# Antibody Fv mutations at the surface of a UPF0033 domain

The target is a UPF0033 domain-containing protein from Bacillota, and the sequence used may represent one domain of it. The binder is an antibody Fv.

Target sequence: MEIDVRGLSCPIPVIRTKAAVEKGEKSLLIMGDTEVARENVAKYLKGAGFSIVDNGVENGVWCIKAEK

Starting design: VH: QVQLPESGPRLVKPSETLSLTCSVSGESIIGDTLGWTWIRQHPGKGLEWIGNIYLNGVAEYSPSLKTRLTISIDTSKNQFYLRLNSATAADTAVYYCARINYLDYDSDHWGFGMDVWGQGTTVTVSS VL: DIVMTQSPLSLPVTPGEPASISCRSSQSLQASDGDNFLDWYLQKPGQSPQLLIYLASNRFSGVPDRFSGSGSGTYFTLKISRVEAEDVGVYYCMQVLSDPRTFGQGTKVEIK

In silico complex, binder last:
Amino acid sequence: MEIDVRGLSCPIPVIRTKAAVEKGEKSLLIMGDTEVARENVAKYLKGAGFSIVDNGVENGVWCIKAEK
Amino acid sequence: QVQLPESGPRLVKPSETLSLTCSVSGESIIGDTLGWTWIRQHPGKGLEWIGNIYLNGVAEYSPSLKTRLTISIDTSKNQFYLRLNSATAADTAVYYCARINYLDYDSDHWGFGMDVWGQGTTVTVSS
Amino acid sequence: DIVMTQSPLSLPVTPGEPASISCRSSQSLQASDGDNFLDWYLQKPGQSPQLLIYLASNRFSGVPDRFSGSGSGTYFTLKISRVEAEDVGVYYCMQVLSDPRTFGQGTKVEIK
Repeated sequence: MEIDVRGLSCPIPVIRTKAAVEKGEKSLLIMGDTEVARENVAKYLKGAGFSIVDNGVENGVWCIKAEK
Repeated sequence: QVQLPESGPRLVKPSETLSLTCSVSGESIIGDTLGWTWIRQHPGKGLEWIGNIYLNGVAEYSPSLKTRLTISIDTSKNQFYLRLNSATAADTAVYYCARINYLDYDSDHWGFGMDVWGQGTTVTVSS
Repeated sequence: DIVMTQSPLSLPVTPGEPASISCRSSQSLQASDGDNFLDWYLQKPGQSPQLLIYLASNRFSGVPDRFSGSGSGTYFTLKISRVEAEDVGVYYCMQVLSDPRTFGQGTKVEIK
């Protein structure tokens, strides 16, 4: 599942990620543009039992790929 | 019942540091996905957002205050803090702390908001 | 910064009559998924602010149903279907889409 949280301030990115996880999604790709949101989303996913497969920044956009 | 009393000196001299404590009672400050905020209100004026702190210790600051501002959390004391360096008379205000909480109004839709506020503490910056 | 502009700034009301407060933002508050990140708060005299409405239209728990929020994008309205004496105070809209989070100037509602 792909989740685009660019332009959204905290805690919105975590809330959107949480909604997808609670629907039972086990493979996520999340895109955002603030470092605070990147850190909060990654922490949430680790606490929810996901493995962070990729976590990088390209052209001011961060992308987290996570799988459970 | 969650309560958020603010505390700290009521009078701060110009150029000194304004320091406030928000004490969280009735729940642990380390709750899943909860954030904490500081808001102030100048005399006879509206509300101004100061900043947020999240459970991982990461803070966000109002750009107008960022160079003087630190918000921090102490999980062992169940408190979070506001520190504003180089105070001026323009920092005279009522300071509120508040909880940022999830608001679940539908089984498949999530919101958030400042659902619990402290009573406010008045800080005067004056010689 | 997103500038929030409230109208009117002062609203004298007669109890039992409706009241309406508008809030306009300098940029859209609607996210790509359709949600509008606009909250309403009430500060009663001598009290801390309290949450009334979140995501433009959702009443917070315990808020009477005479309060309703509507709007999208850059224009939002808070309505009180029948004003009661305990509804006096200053109403603030707040955008929570982007930093810095910003409030409107406030609308003072008072009994005339």

The site comprises a loop from R6 to P11, an adjoining helical stretch with I12, I15, R16 and K18, and a second helical patch with V36, E39, N40, K43 and Y44. Target residues have no prefix, while H: and L: mark the binder's heavy and light chains, each numbered sequentially. Every structure and effect on binding described here comes from computation, not experiment. Each trial modifies the best design so far, called the baseline.

## CDR-H1 and CDR-L3

Trial 1 pairs H:T33R with L:S98T. H:T33 has no stable target contact, and L:S98 grazes S9. With both in place, predicted binding stays about level, and the baseline is unchanged. H:R33 lies against K18, where charge repulsion may cancel any packing benefit, while L:T98 only brushes G7 and S9.

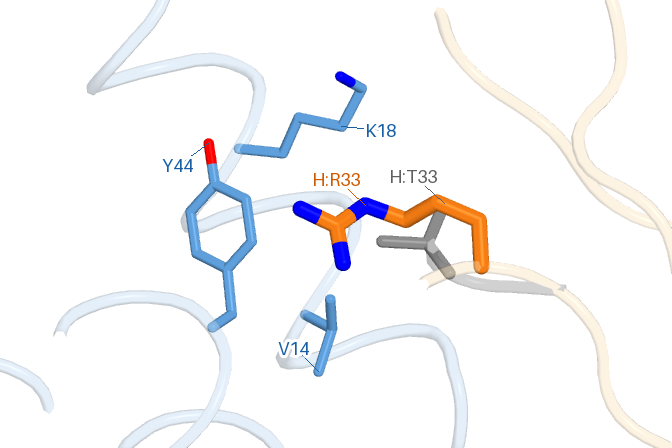
H:T33R near V14, K18 and Y44, with the old side chain gray, the new one orange and target residues blue. The close-ups each come from a single predicted structure, whose polar contacts are dashed; only those that persist from model to model count as bonds in the text.

Trial 2 introduces L:L97I/L:D99T. The backbone of L:L97 hydrogen-bonds to S9, which L:D99 scarcely reaches. The modelled association is favored over the baseline, and both mutations are kept. L:I97 retains the backbone bonding and packs against L8, while L:T99 remains peripheral. L:R101 gains a hydrogen bond to S9, although H:Y54 loses its bond to the C10 backbone. A closer fit around the target loop may explain the gain, but neither mutation is isolated.

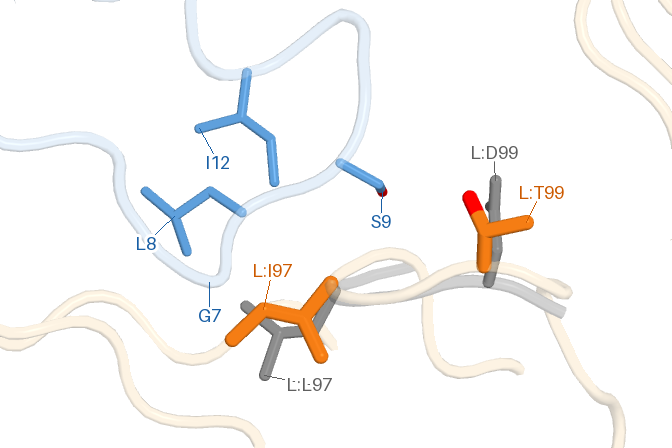
L:L97I/L:D99T with G7, L8, S9 and I12.

Trial 3 tests H:I100N/L:T99L, at residues that lightly touch P11 and S9, respectively. The variant is predicted to bind less strongly than the baseline and is dropped. H:N100 makes no lasting contact. L:L99 packs against S9, but the backbone hydrogen bond from L:V96 to S9 disappears, which may be a poor exchange.

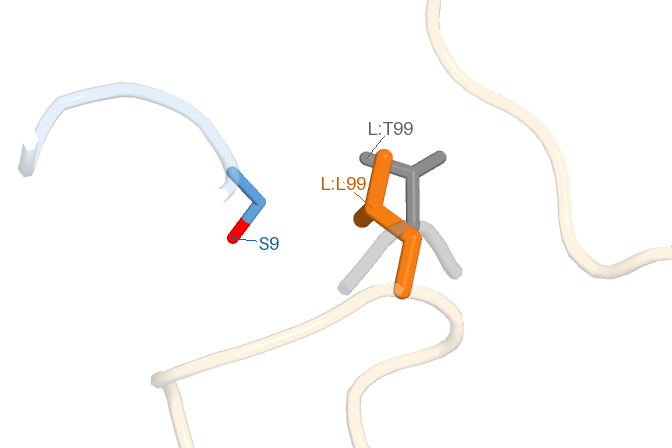
L:T99L beside S9.

## Heavy-chain contacts and the neighboring CDR-L3

Trial 4 combines H:Y54F/H:F112N. H:Y54 rests on C10, V36 and N40, and H:F112 covers P11, I12 and I15. Binding drops in the model, so the pair is set aside. H:F54 contacts C10 and P11 but leaves V36 and N40, and H:N112 no longer reaches I12. Either the missing hydroxyl or a small polar amide on a hydrophobic patch could be responsible.

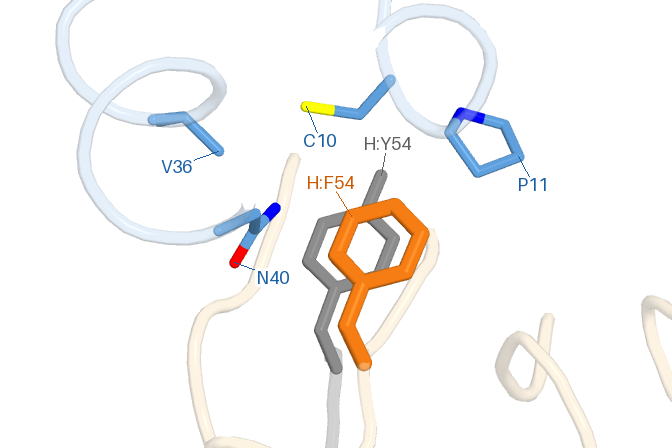
H:Y54F with C10, P11, V36 and N40.

Trial 5 makes H:D108G, replacing an aspartate that lies against K23. Predicted binding stays about level, and the baseline stands. The glycine only skims E22, suggesting that the K23 contact at the rim contributes little.

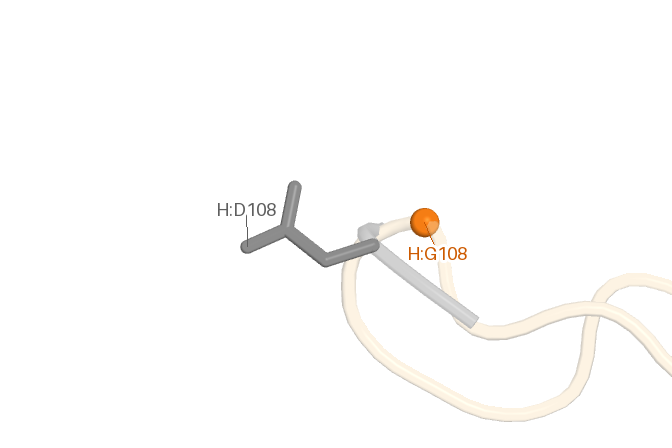
H:D108G, with the old binder laid onto the new pose and no target residue close enough to draw.

Trial 6 makes H:Y102E, where the tyrosine packs against I15 and K18. The computed association is favored over the baseline, and the mutation is adopted. The glutamate forms a salt bridge with K18. Because this is the only mutation, it suggests that complementing the lysine's charge is worth more than laying a ring against it.

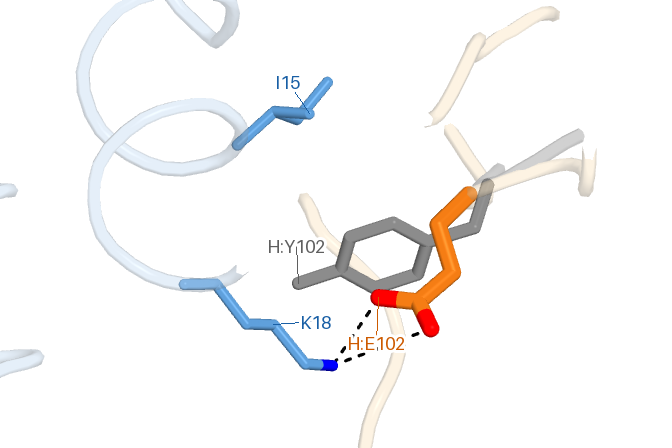
H:Y102E with I15 and K18.

Trial 7 tests L:T99I, again at the threonine that grazes S9. This variant is expected to bind less strongly than the baseline and is not retained. Like leucine before it, isoleucine packs against S9 while the L:V96 backbone bond to S9 is lost. A larger hydrophobic side chain here seems to disturb the pairing of the loops.

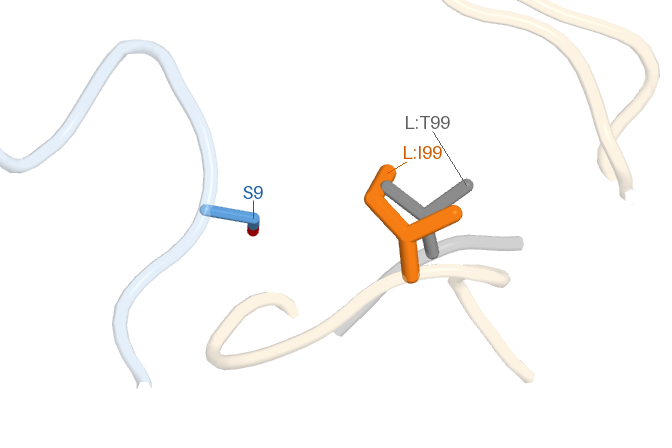
L:T99I beside S9.

Trial 8 introduces H:F112L/L:R101L. The phenylalanine covers P11, I12 and I15, and the arginine hydrogen-bonds to S9 and the C10 backbone. Modelled binding drops sharply, and the pair is discarded. H:L112 keeps the same partners, whereas L:L101 has no persistent contact, and L:V96 and L:I97 each lose a backbone bond to S9. This points toward the loss of arginine, though a cost from H:F112L cannot be excluded.

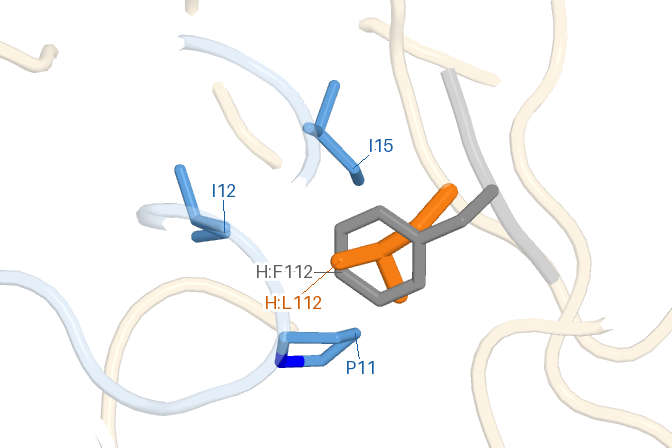
H:F112L with P11, I12 and I15.

Trial 9 pairs H:L34V with L:V96A. H:L34 packs against P11 and I15, and the L:V96 backbone bonds to S9. With these smaller residues in place, predicted binding falls, leaving the baseline unchanged. H:V34 no longer reaches I15, and L:A96 loses the hydrogen bond, only brushing S9 and I12. Both probably loosen the fit.

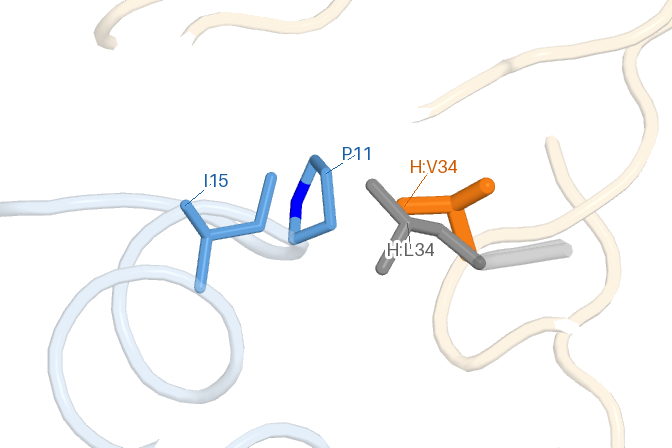
H:L34V with P11 and I15.

## CDR-H2 and the light-chain contacts

Trial 10 tests H:N56G/L:F37K. H:N56 hydrogen-bonds to N40 and leans on K43, while L:F37 contacts I12. The predicted association is favored over the baseline, and both mutations carry forward. H:G56 bonds to K43 through its backbone, H:V58 gains packing on K43, and L:K37 still contacts I12, presumably through its aliphatic stem. Glycine may let CDR-H2 settle against the helix, but the two mutations are not separated.

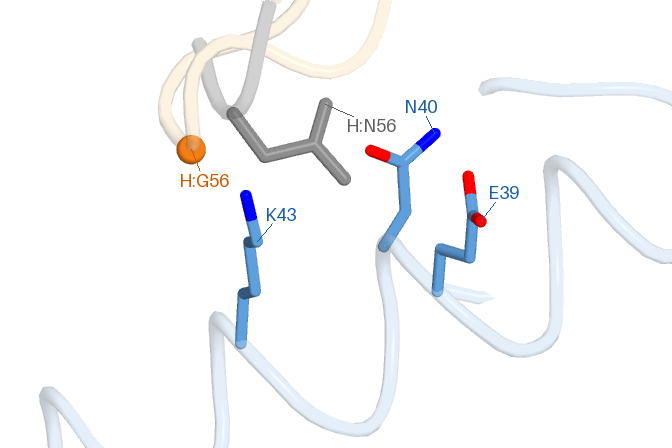
H:N56G with E39, N40 and K43.

Trial 11 combines H:G57E/L:R101K. H:G57 has no regular target partner, and L:R101 bonds to the C10 backbone. The variant is predicted to bind far less strongly than the baseline and is dropped. H:E57 also lacks a partner, while L:K101 loses the C10 bond and merely grazes S9. Positive charge alone may not replace the reach and hydrogen-bond geometry of arginine.

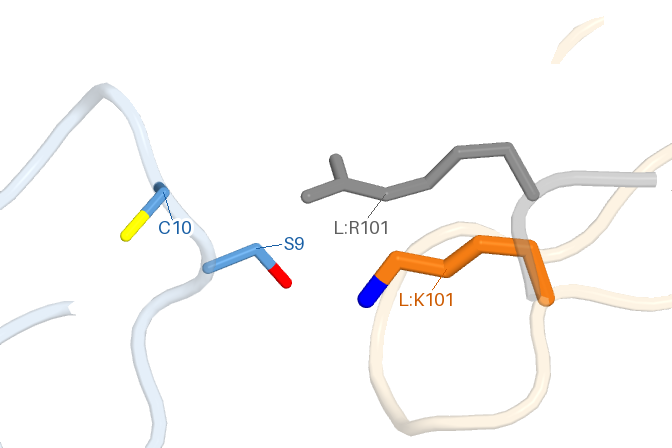
L:R101K with S9 and C10.

Trial 12 introduces H:Y54S/L:S32I. H:Y54 spans C10, P11, V36 and N40, while L:S32 bonds to the R6 backbone and touches G7. Binding drops steeply in the model, and the baseline remains. The complex cannot be placed reliably, so the new contacts are unknown. Removing a bridging ring and replacing a hydrogen-bonding serine are both plausible causes.

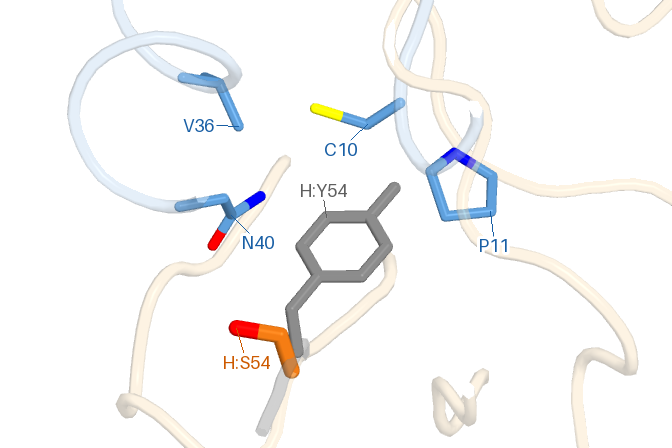
H:Y54S laid onto the earlier design's pose, with C10, P11, V36 and N40.

## CDR-H3 and its surrounding loops

Trial 13 makes H:E102L, at the glutamate that touches I15 and pairs with K18. With leucine in place, predicted binding falls, so glutamate stays. H:L102 holds no target contact. H:D32 picks up a salt bridge with K18, but apparently does not compensate, supporting a preference for an acid at H:102.

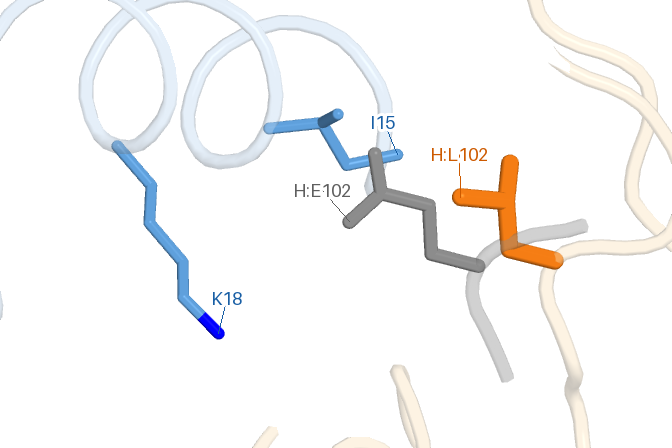
H:E102L with I15 and K18.

Trial 14 tests H:F112R/L:S32G. The phenylalanine sits on P11 and I12, and the serine meets R6 and G7. The computed association is strongly disfavored relative to the baseline, and neither mutation is kept. No dependable binding geometry emerges. A charge on the hydrophobic patch is likely costly, and losing the serine hydroxyl may also matter.

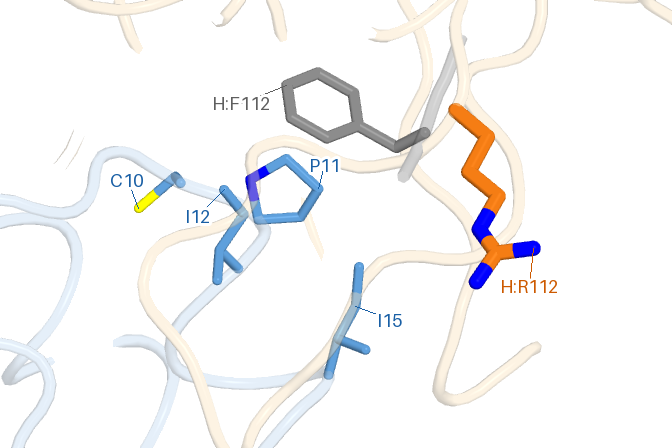
H:F112R laid onto the earlier design's pose, with C10, P11, I12 and I15.

Trial 15 combines H:G56Y/H:F112K, replacing the glycine bonded to K43 and the ring on P11 and I12. The variant is expected to bind far less strongly than the baseline and is discarded. Its placement is again uncertain. Tyrosine could crowd the helix, and lysine could be poorly accommodated among nonpolar residues.

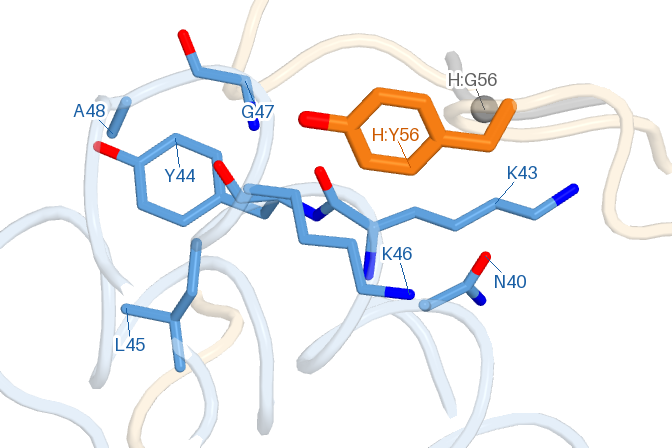
H:G56Y laid onto the earlier design's pose, with N40, K43, Y44 and nearby residues.

Trial 16 introduces H:E102Y/L:R101M. The glutamate touches I15 and pairs with K18, and the arginine bonds to the C10 backbone. Modelled binding drops sharply, so the baseline stands. H:Y102 keeps only the I15 contact, and L:M101 just brushes C10. Losing the salt bridge and the hydrogen bond together probably accounts for the decline.

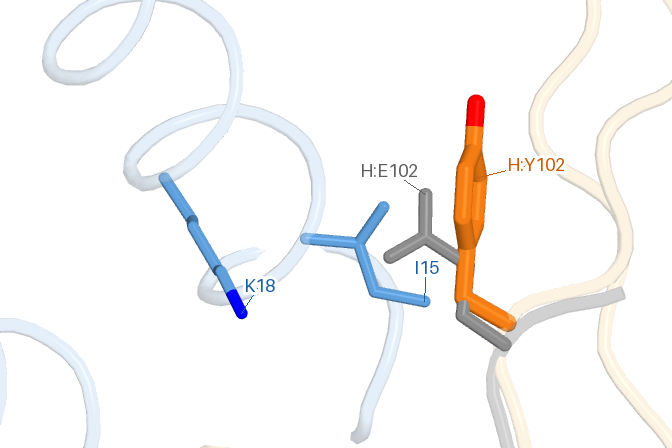
H:E102Y with I15 and K18.

## CDR-H2 with CDR-L3 and CDR-L1

Trial 17 pairs H:G57E with L:I97V. H:G57 makes no sustained contact, and the L:I97 backbone bonds to S9. With both in place, predicted binding rises, and this becomes the baseline. H:E57 remains without a partner and L:V97 only grazes S9, but H:L55 gains a backbone hydrogen bond to N40. The contacts do not clearly explain the gain. That H:G57E is tolerated here does suggest L:R101K was the main problem in trial 11.

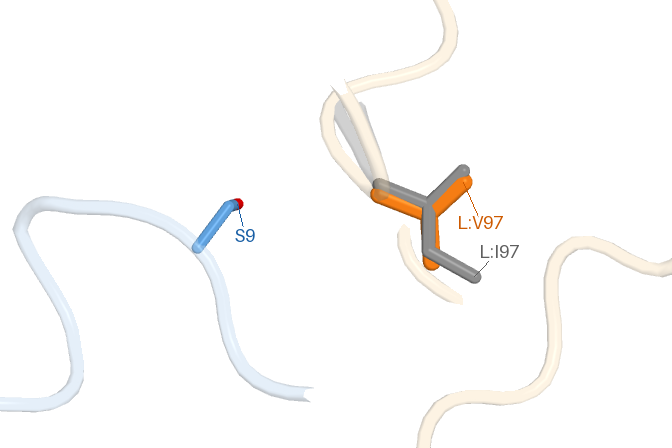
L:I97V beside S9.

Trial 18 tests H:G56N/L:S32G. The H:G56 backbone bonds to K43, and L:S32 bonds to the R6 backbone and touches G7. The predicted association is strongly disfavored relative to the baseline, and the pair is dropped. H:N56 bonds to N40 and packs against N40 and K43, while L:G32 makes a backbone bond with G7. These apparently fail to replace the former hydrogen bonds, including that of H:L55 to N40, which is also lost.

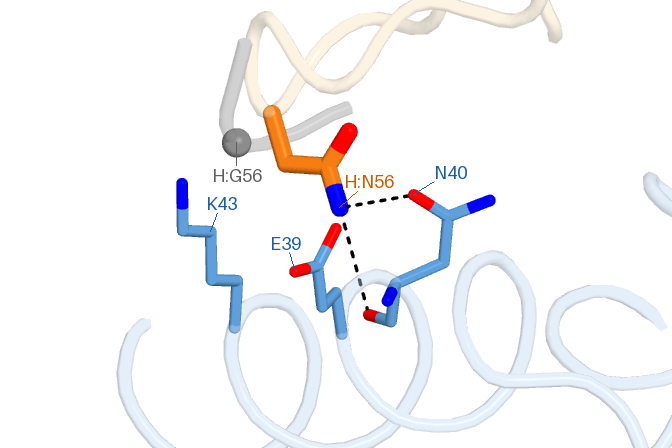
H:G56N with E39, N40 and K43.

## The whole interface

The best design is that of trial 17, carrying H:N56G/H:G57E/H:Y102E and L:F37K/L:L97V/L:D99T. It is predicted to bind far better than the starting design, with a confidently modelled interface.

Final design: VH: QVQLPESGPRLVKPSETLSLTCSVSGESIIGDTLGWTWIRQHPGKGLEWIGNIYLGEVAEYSPSLKTRLTISIDTSKNQFYLRLNSATAADTAVYYCARINELDYDSDHWGFGMDVWGQGTTVTVSS VL: DIVMTQSPLSLPVTPGEPASISCRSSQSLQASDGDNKLDWYLQKPGQSPQLLIYLASNRFSGVPDRFSGSGSGTYFTLKISRVEAEDVGVYYCMQVVSTPRTFGQGTKVEIK

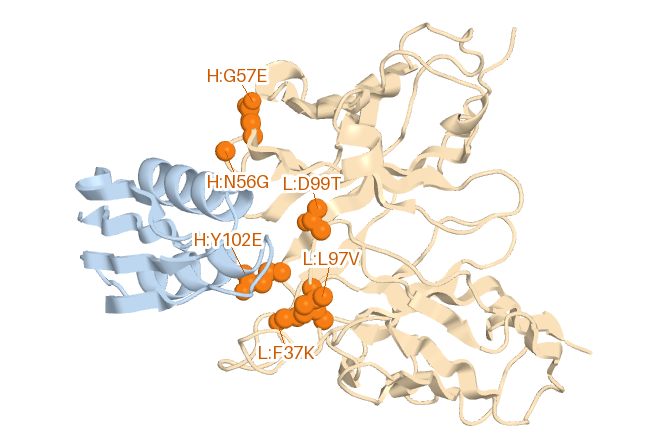
The final complex, with the target pale blue, the binder pale orange and side chains that differ from the start as orange spheres.

The predictions favor hydrogen bonds to the target loop, with arginine at L:101 for S9 and C10, the L:V96 backbone for S9, and serine at L:32 for R6. They favor hydrophobic cover over P11, I12 and I15 from H:L34, H:F112 and H:W110, and an acid at H:102 opposite K18. At the second helix, they favor tyrosine at H:54 and glycine at H:56, with the CDR-H2 backbone bonding to N40 and K43.

The predictions disfavor larger hydrophobic residues at L:99, uncharged ones at H:102, polar or charged ones at H:112, and every tested replacement of L:R101. The preferences at L:99 and H:102 rest on single mutations, whereas the others are inferred from paired mutations or modelled contacts and are less certain.